# Variants of a minibinder against a DUF1569 domain-containing protein

Target, a DUF1569 domain-containing protein: MKNLFEVSAVDEVKGRMAQLRVDSAAQWGRMNAAQAVEHCARGMELALGDRRPPRMLIGRILGPMVKPKAFREGEPMRKNSPTVPGLEVEEERDLEAERKRLCGLIDRFAAAGPAGCTTHPHSFFGRLTPQEWSAWMYKHLDHHLRQFGA

Starting minibinder, 77 residues: MTLVEYFIKMVKEFLAEAGATRANKRRLLDAILKTLGDVESRADIEWFVEFRRELKRNGLLPEDMLEELRRAIEKKQ

Predicted starting complex, target first:
Amino acid sequence: MKNLFEVSAVDEVKGRMAQLRVDSAAQWGRMNAAQAVEHCARGMELALGDRRPPRMLIGRILGPMVKPKAFREGEPMRKNSPTVPGLEVEEERDLEAERKRLCGLIDRFAAAGPAGCTTHPHSFFGRLTPQEWSAWMYKHLDHHLRQFGA
Amino acid sequence: MTLVEYFIKMVKEFLAEAGATRANKRRLLDAILKTLGDVESRADIEWFVEFRRELKRNGLLPEDMLEELRRAIEKKQ
């Protein structure tokens, strides 16, 4: 299962992010490319413990039940899933600045390894192991890269 | 789509994937009851009233489980 502790997965994601342009068209959703990169950066901050949003009611009820499928190898993230509180991006963002920001967070996550993962529960899934965080962060990045044809 | 509509969609997907068995519906009810027990706000409790109504309308839980949920909601009101 691809995860952000693997150098190959980090290199893959960075290469795909380099393909994004200011005018890259979204295949679904309302965000533009720069906003999606900031959204992904906020996702990395969850895994690092920089952001600690509360549990969502839907996650408290359904999280344990859907988690096995969601973490299955090869299972893509659902389009238009509810966003973790605080991850919505509506303001304009600069793609180059956001790319640098996200790459820095990915590098920090990979360098810190399992010991650097948050102990705060994911708003939807609840408590995740470091391996689960690293795999979910790859899936989240992959999802939004696909959103823009990358 | 409303928050309740999204929850119903996700419940349907869970049951379709895992199987609409009584055991899986029991797991769903237990998670609902546990979450209901932890909420305090009036708005959240009223959300559970609407959620139960939609679970019933969509045939997603058997009547005995819907009644169990109704009683638990009453205790919180």

The target site has a helical stretch with hydrophobic Leu57, Ile58, Ile61, Leu62 and Met65, bordered by Arg60 and Lys69. Neighbouring target loops supply Met56, Arg78, Asn80 through Pro85, and Phe124. Binder helix 1 spans both regions, while helices 2 and 3 meet the helical stretch. Nothing here is measured; all structures and outcomes are computed predictions.

## Step 1

With p.Phe7Val/p.Thr35Trp, the modelled complex seems far more loosely bound than the start, which remains the current lead. Originally, binder Phe7 touches target Leu57, Ile58 and Ile61, and binder Thr35 meets target Arg60 and Ile61. The variant cannot be placed reliably, so crowding by tryptophan is only a possibility.

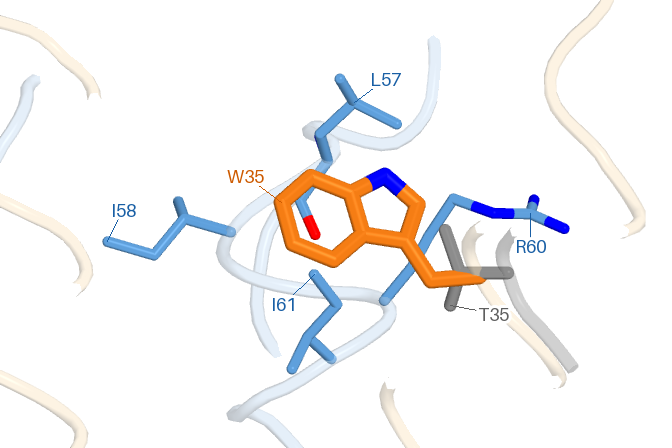
p.Thr35Trp overlaid on the starting pose, with the old side chain gray, the new orange, and target Leu57, Ile58, Arg60 and Ile61 blue. Dashes in these pictures mark polar contacts in a single prediction; the text follows the consensus of the predictions, so the two can differ.

## Step 2

For p.Glu13Met/p.Thr35Val, we'd expect much stronger binding, and this variant becomes the current lead. Binder position 13 trades a salt bridge with target Arg78 for packing against that arginine and target Pro82. Binder Val35 still meets target Arg60 and Ile61, where a methyl may suit better than threonine's hydroxyl. Binder Tyr6 also gains target Thr83 through Pro85, and binder Lys9 no longer sits near the like charge of target Arg78. Neither edit can be credited alone.

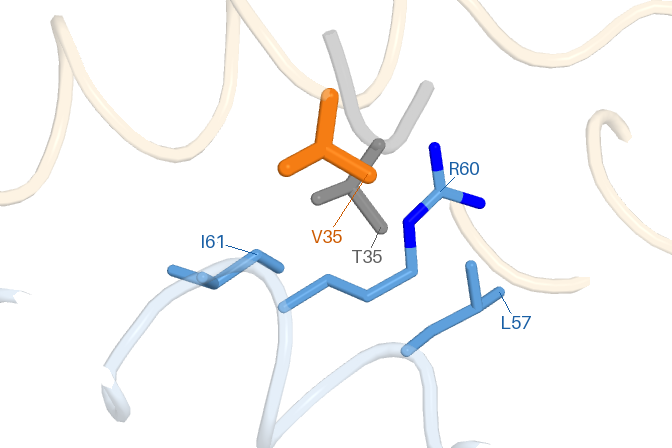
p.Thr35Val beside target Leu57, Arg60 and Ile61.

## Step 3

Predicted binding after p.Met10Trp/p.Phe48Trp is reduced, so both edits are dropped. Binder Trp10 adds target Ile58 to its partners, but binder Trp48 loses target Ile61. Binder Tyr6 also exchanges some loop packing for a hydrogen bond to the target Thr83 backbone. The larger rings may disturb the surrounding fit.

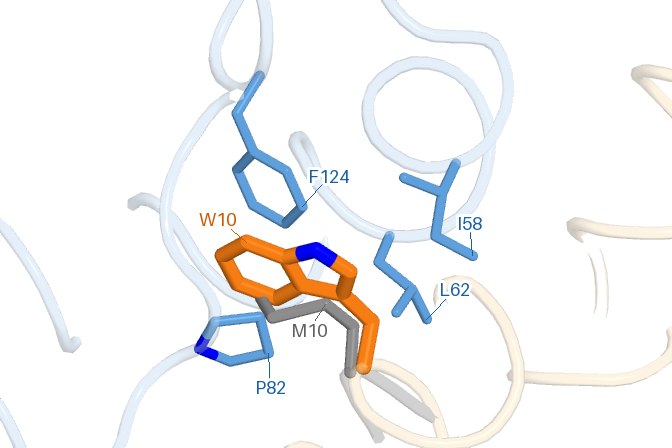
p.Met10Trp beside target Ile58, Leu62, Pro82 and Phe124.

## Step 4

Compared with the current lead, p.Tyr6Trp/p.Val39Leu is judged equivalent in predicted binding and is not kept. Binder Trp6 loses target Thr83 but gains target Ile58, Phe124 and a hydrogen bond to the Pro82 backbone. Binder Leu39 settles against target Leu57. The extra contacts bring no evident benefit.

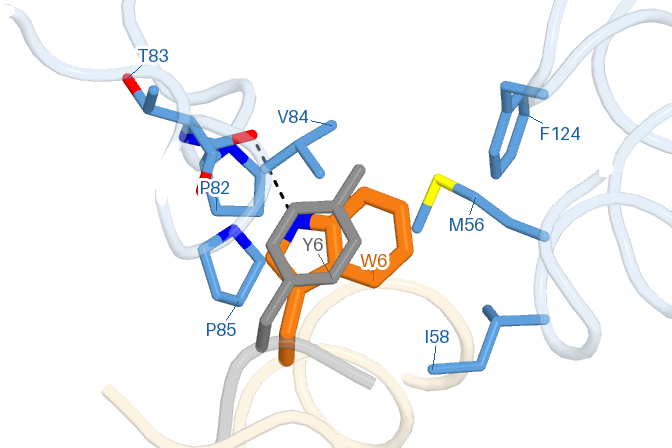
p.Tyr6Trp among target Met56, Ile58, Pro82 through Pro85, and Phe124.

## Step 5

With p.Leu3Phe/p.Tyr6Phe, the modelled complex seems just as tightly bound, and the current lead stands. Binder position 3 still touches target Pro85. Binder Phe6 covers target Pro82 through Pro85 as tyrosine does, suggesting that the ring matters more than its hydroxyl.

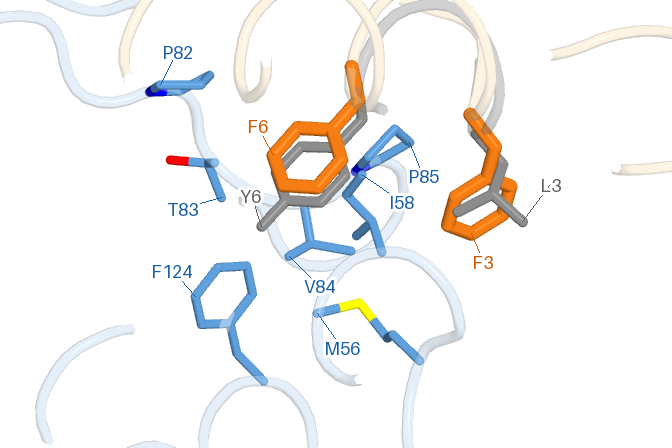
p.Leu3Phe/p.Tyr6Phe near target Met56, Ile58 and Pro82 through Pro85.

## Step 6

For p.Tyr6Lys/p.Val39Trp, we'd expect weaker binding than the current lead's, and the pair is discarded. Binder Trp39 reaches target Leu57 and Arg60, but binder Lys6 finds no lasting partner. A flexible, charged chain is probably a poor substitute for a ring lying across the target's proline-containing loop.

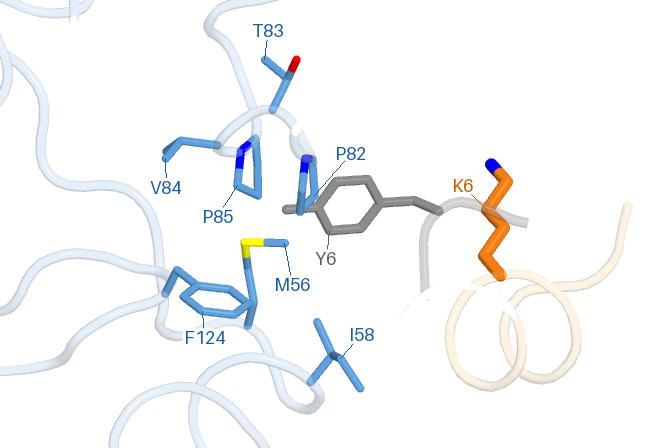
p.Tyr6Lys with target Met56 and Pro82 through Pro85.

## Step 7

Predicted binding after p.Met13Ile/p.Asp44Tyr is reduced, and neither edit is kept. Binder Ile13 retains target Arg78 and Pro82, while binder position 44 loses target Leu57. Either that loss or the branched shape of isoleucine could contribute.

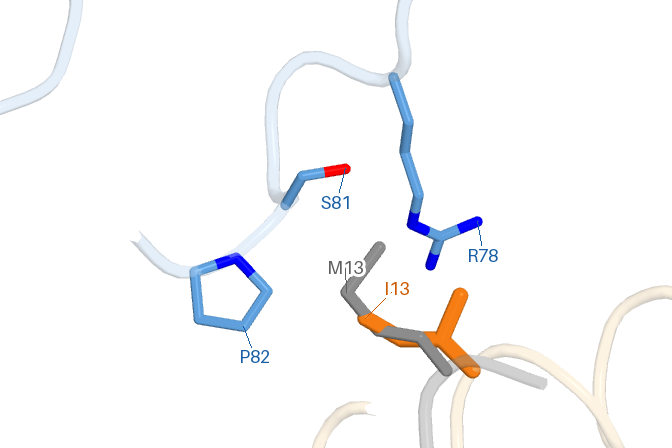
p.Met13Ile beside target Arg78, Ser81 and Pro82.

## Step 8

The p.Phe7Ala/p.Met13Phe variant is judged far better in predicted binding and becomes the current lead. Binder Ala7 still touches target Ile58, and binder Phe13 adds target Ser81 to Arg78 and Pro82. Binder Leu3, Glu17 and Trp47 gain packing against target Met56, Arg78 and Ile58, respectively. Removing bulk at position 7 may let the helices seat more closely, though the two edits are not separated.

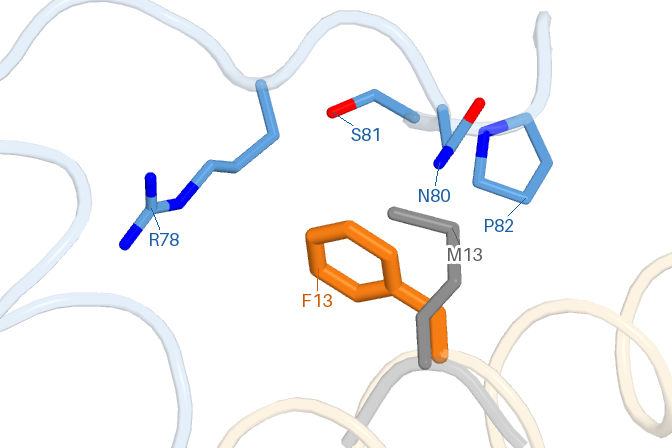
p.Met13Phe beside target Arg78, Asn80, Ser81 and Pro82.

## Step 9

With p.Leu3Glu/p.Met10Ala, the modelled complex seems about as tightly bound, leaving the current lead in place. Binder position 3 gives up packing against target Met56 and Pro85, and binder Ala10 only grazes target Pro82 and Phe124. Both original side chains appear dispensable.

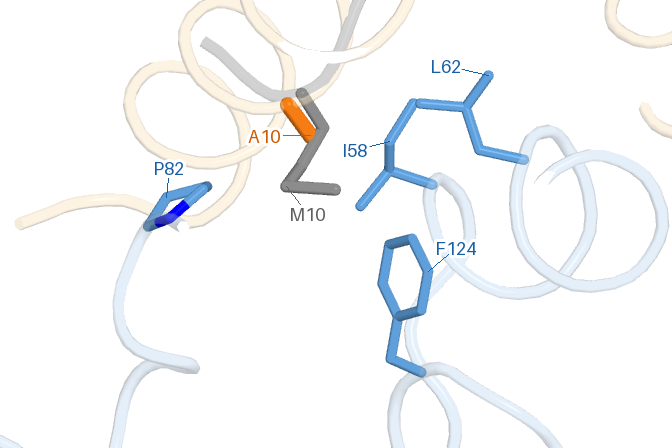
p.Met10Ala with target Ile58, Leu62, Pro82 and Phe124.

## Step 10

For p.Leu3Glu/p.Phe13Gln, we'd expect binding on par with the current lead, which stays. Binder Glu3 again makes only glancing contact. Binder Gln13 keeps target Arg78, loses Pro82 and hydrogen-bonds to Ser81, so a polar contact may compensate for the ring's packing.

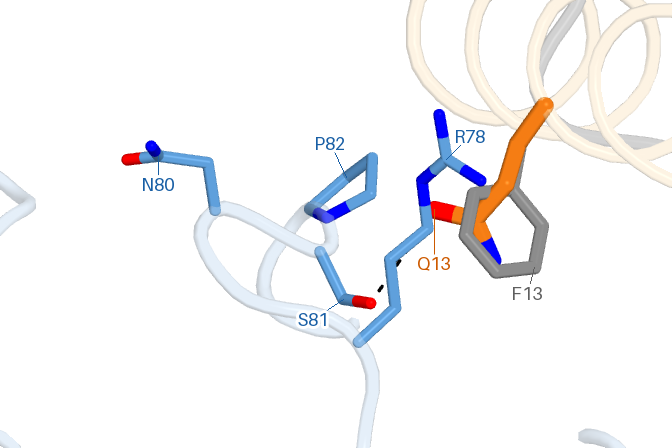
p.Phe13Gln beside target Arg78, Asn80, Ser81 and Pro82.

## Step 11

Predicted binding after p.Tyr6Val/p.Ala7Tyr is reduced, so the pair is dropped. Of tyrosine's broad footprint, binder Val6 retains only target Pro85. Binder Tyr7 adds bulk at target Ile58 without finding new partners. Lost loop coverage and crowding are both plausible causes.

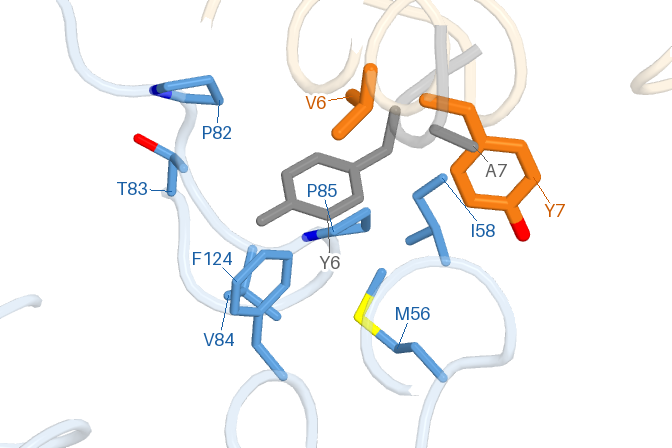
p.Tyr6Val/p.Ala7Tyr near target Met56, Ile58 and Pro82 through Pro85.

## Step 12

Against the current lead, p.Ala7Leu/p.Met10Leu is judged worse in predicted binding and is set aside. Both leucines touch target Ile58, while binder Tyr6 loses target Ile58 and Val84, despite gaining a hydrogen bond to the Thr83 backbone. Binder Leu3 loses target Met56, as in step 11, suggesting that a larger residue 7 displaces the start of helix 1.

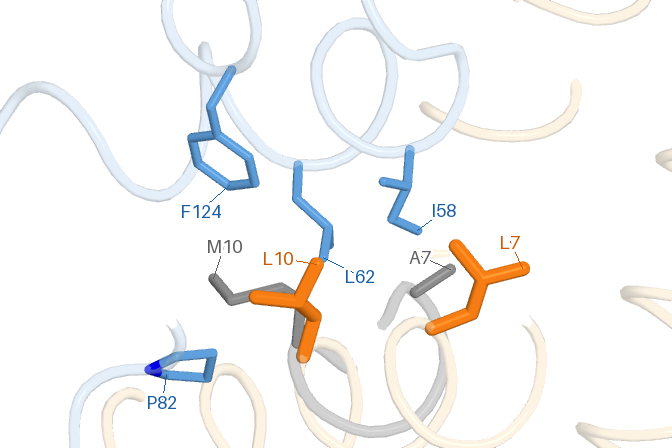
p.Ala7Leu/p.Met10Leu beside target Ile58, Leu62, Pro82 and Phe124.

## Step 13

With p.Met1Leu/p.Glu17Asp, the modelled complex seems just as tightly bound, and neither edit is carried forward. Binder position 1 stays at the fringe. Binder Asp17 preserves the salt bridges to target Lys69 and Arg78, so the shorter acid apparently reaches far enough.

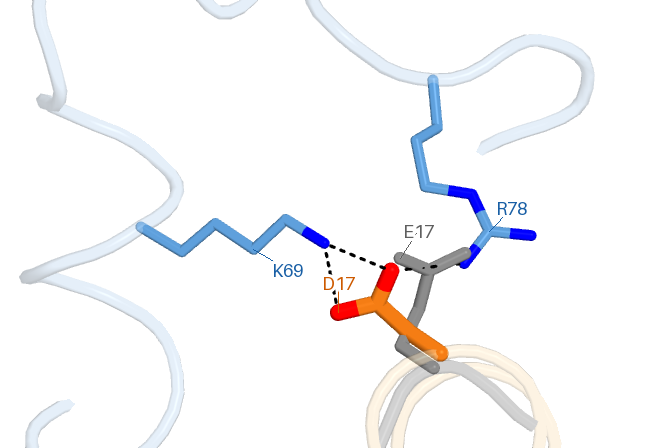
p.Glu17Asp with target Lys69 and Arg78.

## Step 14

For p.Phe14Tyr/p.Glu40Arg, we'd expect binding to match the current lead, which is retained. Either ring at binder position 14 rests on target Leu62 and Met65. The charge reversal at binder position 40 falls in a loop, where neither side chain engages the target consistently.

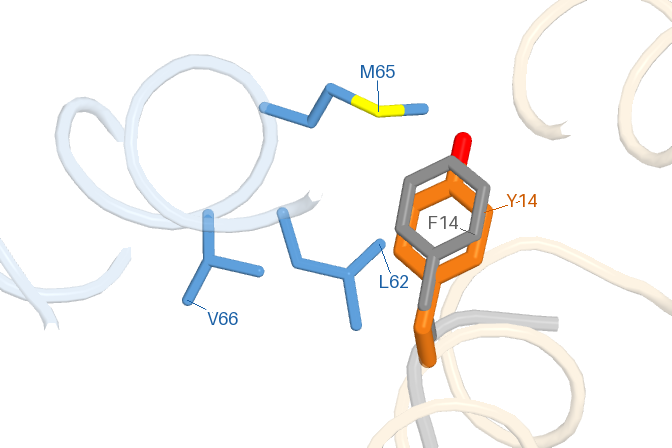
p.Phe14Tyr beside target Leu62, Met65 and Val66.

## Step 15

Predicted binding after p.Ala7Val/p.Phe13His is reduced, and both edits are discarded. Binder His13 keeps target Pro82 but loses Arg78 and Ser81. Binder Val7 still meets target Ile58, yet binder Leu3 again parts from target Met56. Even modest bulk at position 7 may be costly, although histidine could share the blame.

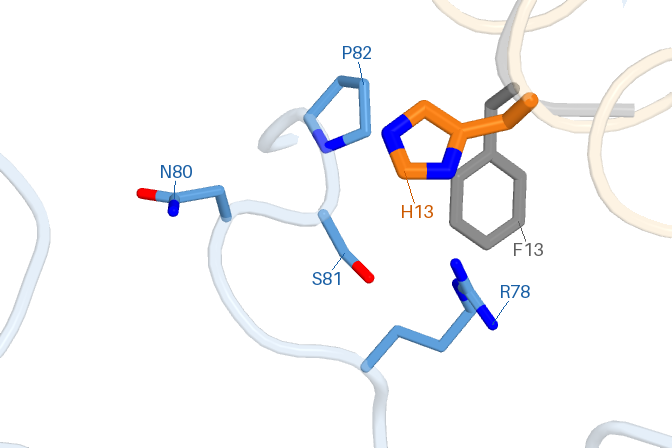
p.Phe13His with target Arg78, Asn80, Ser81 and Pro82.

## Step 16

Set against the current lead, p.Met10Val/p.Phe13Gln is judged equivalent in predicted binding and is not adopted. Binder Val10 trades target Pro82 for Ile58 while keeping Phe124. Binder Gln13 again hydrogen-bonds to target Ser81, consistent with some latitude at both positions.

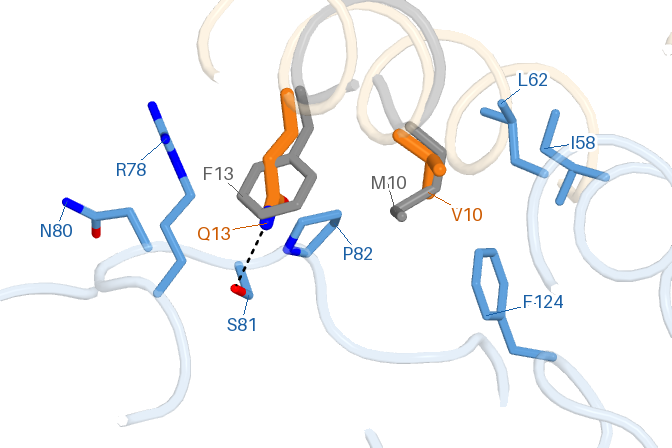
p.Met10Val/p.Phe13Gln near target Ile58, Arg78, Ser81, Pro82 and Phe124.

## Step 17

With p.Val35Tyr/p.Trp47Pro, the modelled complex seems far more loosely bound, so the current lead stands. Binder Trp47 covers target Leu57, Ile58 and Ile61, whereas proline merely brushes Leu57, and binder Phe48 also loses target Ile61. Proline may additionally distort helix 3. Binder Tyr35 adds target Leu57, but its bulk could be a further penalty.

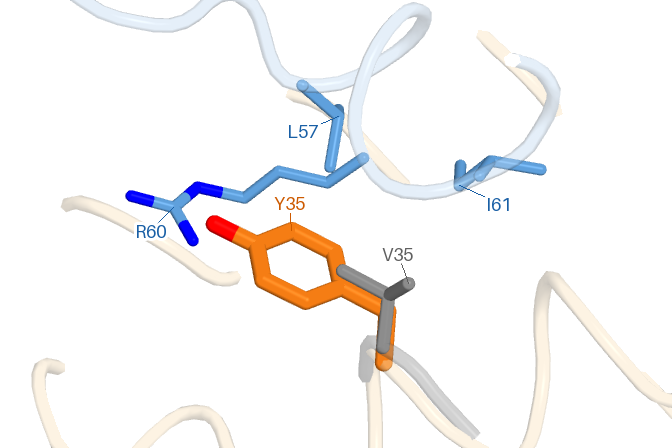
p.Val35Tyr beside target Leu57, Arg60 and Ile61.

## Step 18

For p.Trp47Phe/p.Phe51Leu, we'd expect binding level with the current lead, which stays. Binder Phe47 keeps only target Leu57, and binder position 51 loses target Ile58. The thinner contacts do not explain the unchanged outcome.

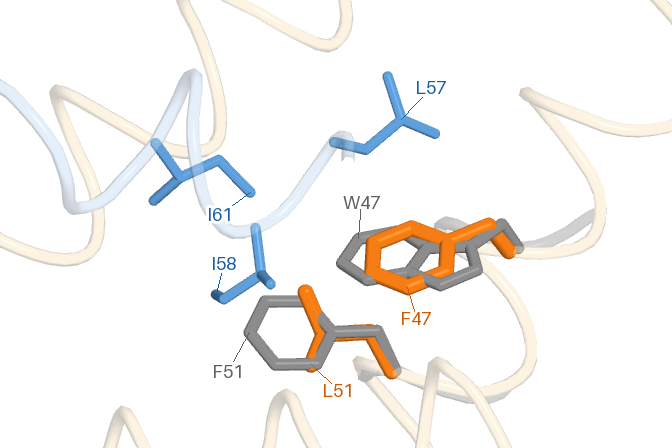
p.Trp47Phe/p.Phe51Leu with target Leu57, Ile58 and Ile61.

## Step 19

Predicted binding after p.Phe13Glu/p.Arg70Gly is essentially unchanged, and the pair is not kept. Binder Glu13 replaces ring packing with a hydrogen bond to target Ser81, while binder position 70 has no stable target partner either way. Since glutamate is the starting residue, the gains in steps 2 and 8 may owe much to binder Val35 and Ala7.

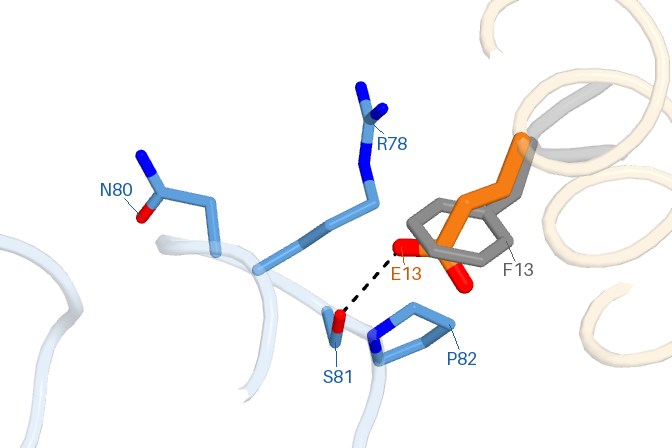
p.Phe13Glu beside target Arg78, Asn80, Ser81 and Pro82.

## The top-ranked design

The step 8 variant, p.Phe7Ala/p.Glu13Phe/p.Thr35Val relative to the start, ranks best overall. Its predicted binding is far better than the start's, and its interface is modelled with confidence.

Final sequence: MTLVEYAIKMVKFFLAEAGATRANKRRLLDAILKVLGDVESRADIEWFVEFRRELKRNGLLPEDMLEELRRAIEKKQ

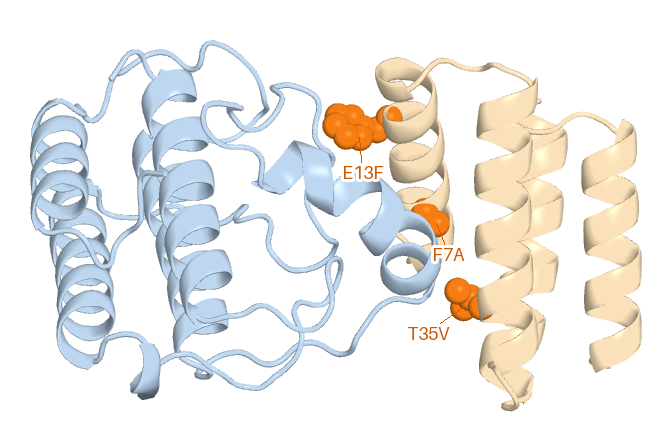
The final complex, target pale blue and binder pale orange, with side chains that differ from the start as orange spheres.

## What this target wants from a binder

Every step pairs edits, so preferences at single positions are inferences. On binder helix 1, the predictions favor an aromatic residue at position 6 across target Pro82 through Pro85, and alanine at position 7 against target Ile58. Phenylalanine or tyrosine serves at binder position 14 over target Leu62 and Met65, as does either acid at position 17 between target Lys69 and Arg78.

Around target Leu57 through Ile61, they favor compact, nonpolar valine at binder position 35, with aromatic packing from positions 47 and 48. Binder position 13 accommodates phenylalanine, glutamine or glutamate, each reaching target Ser81. Binder position 3 is permissive, and position 10 accepts smaller residues.

The predictions argue against losing the binder's ring at position 6, enlarging alanine at 7, placing a large aromatic at 35, or putting proline at 47.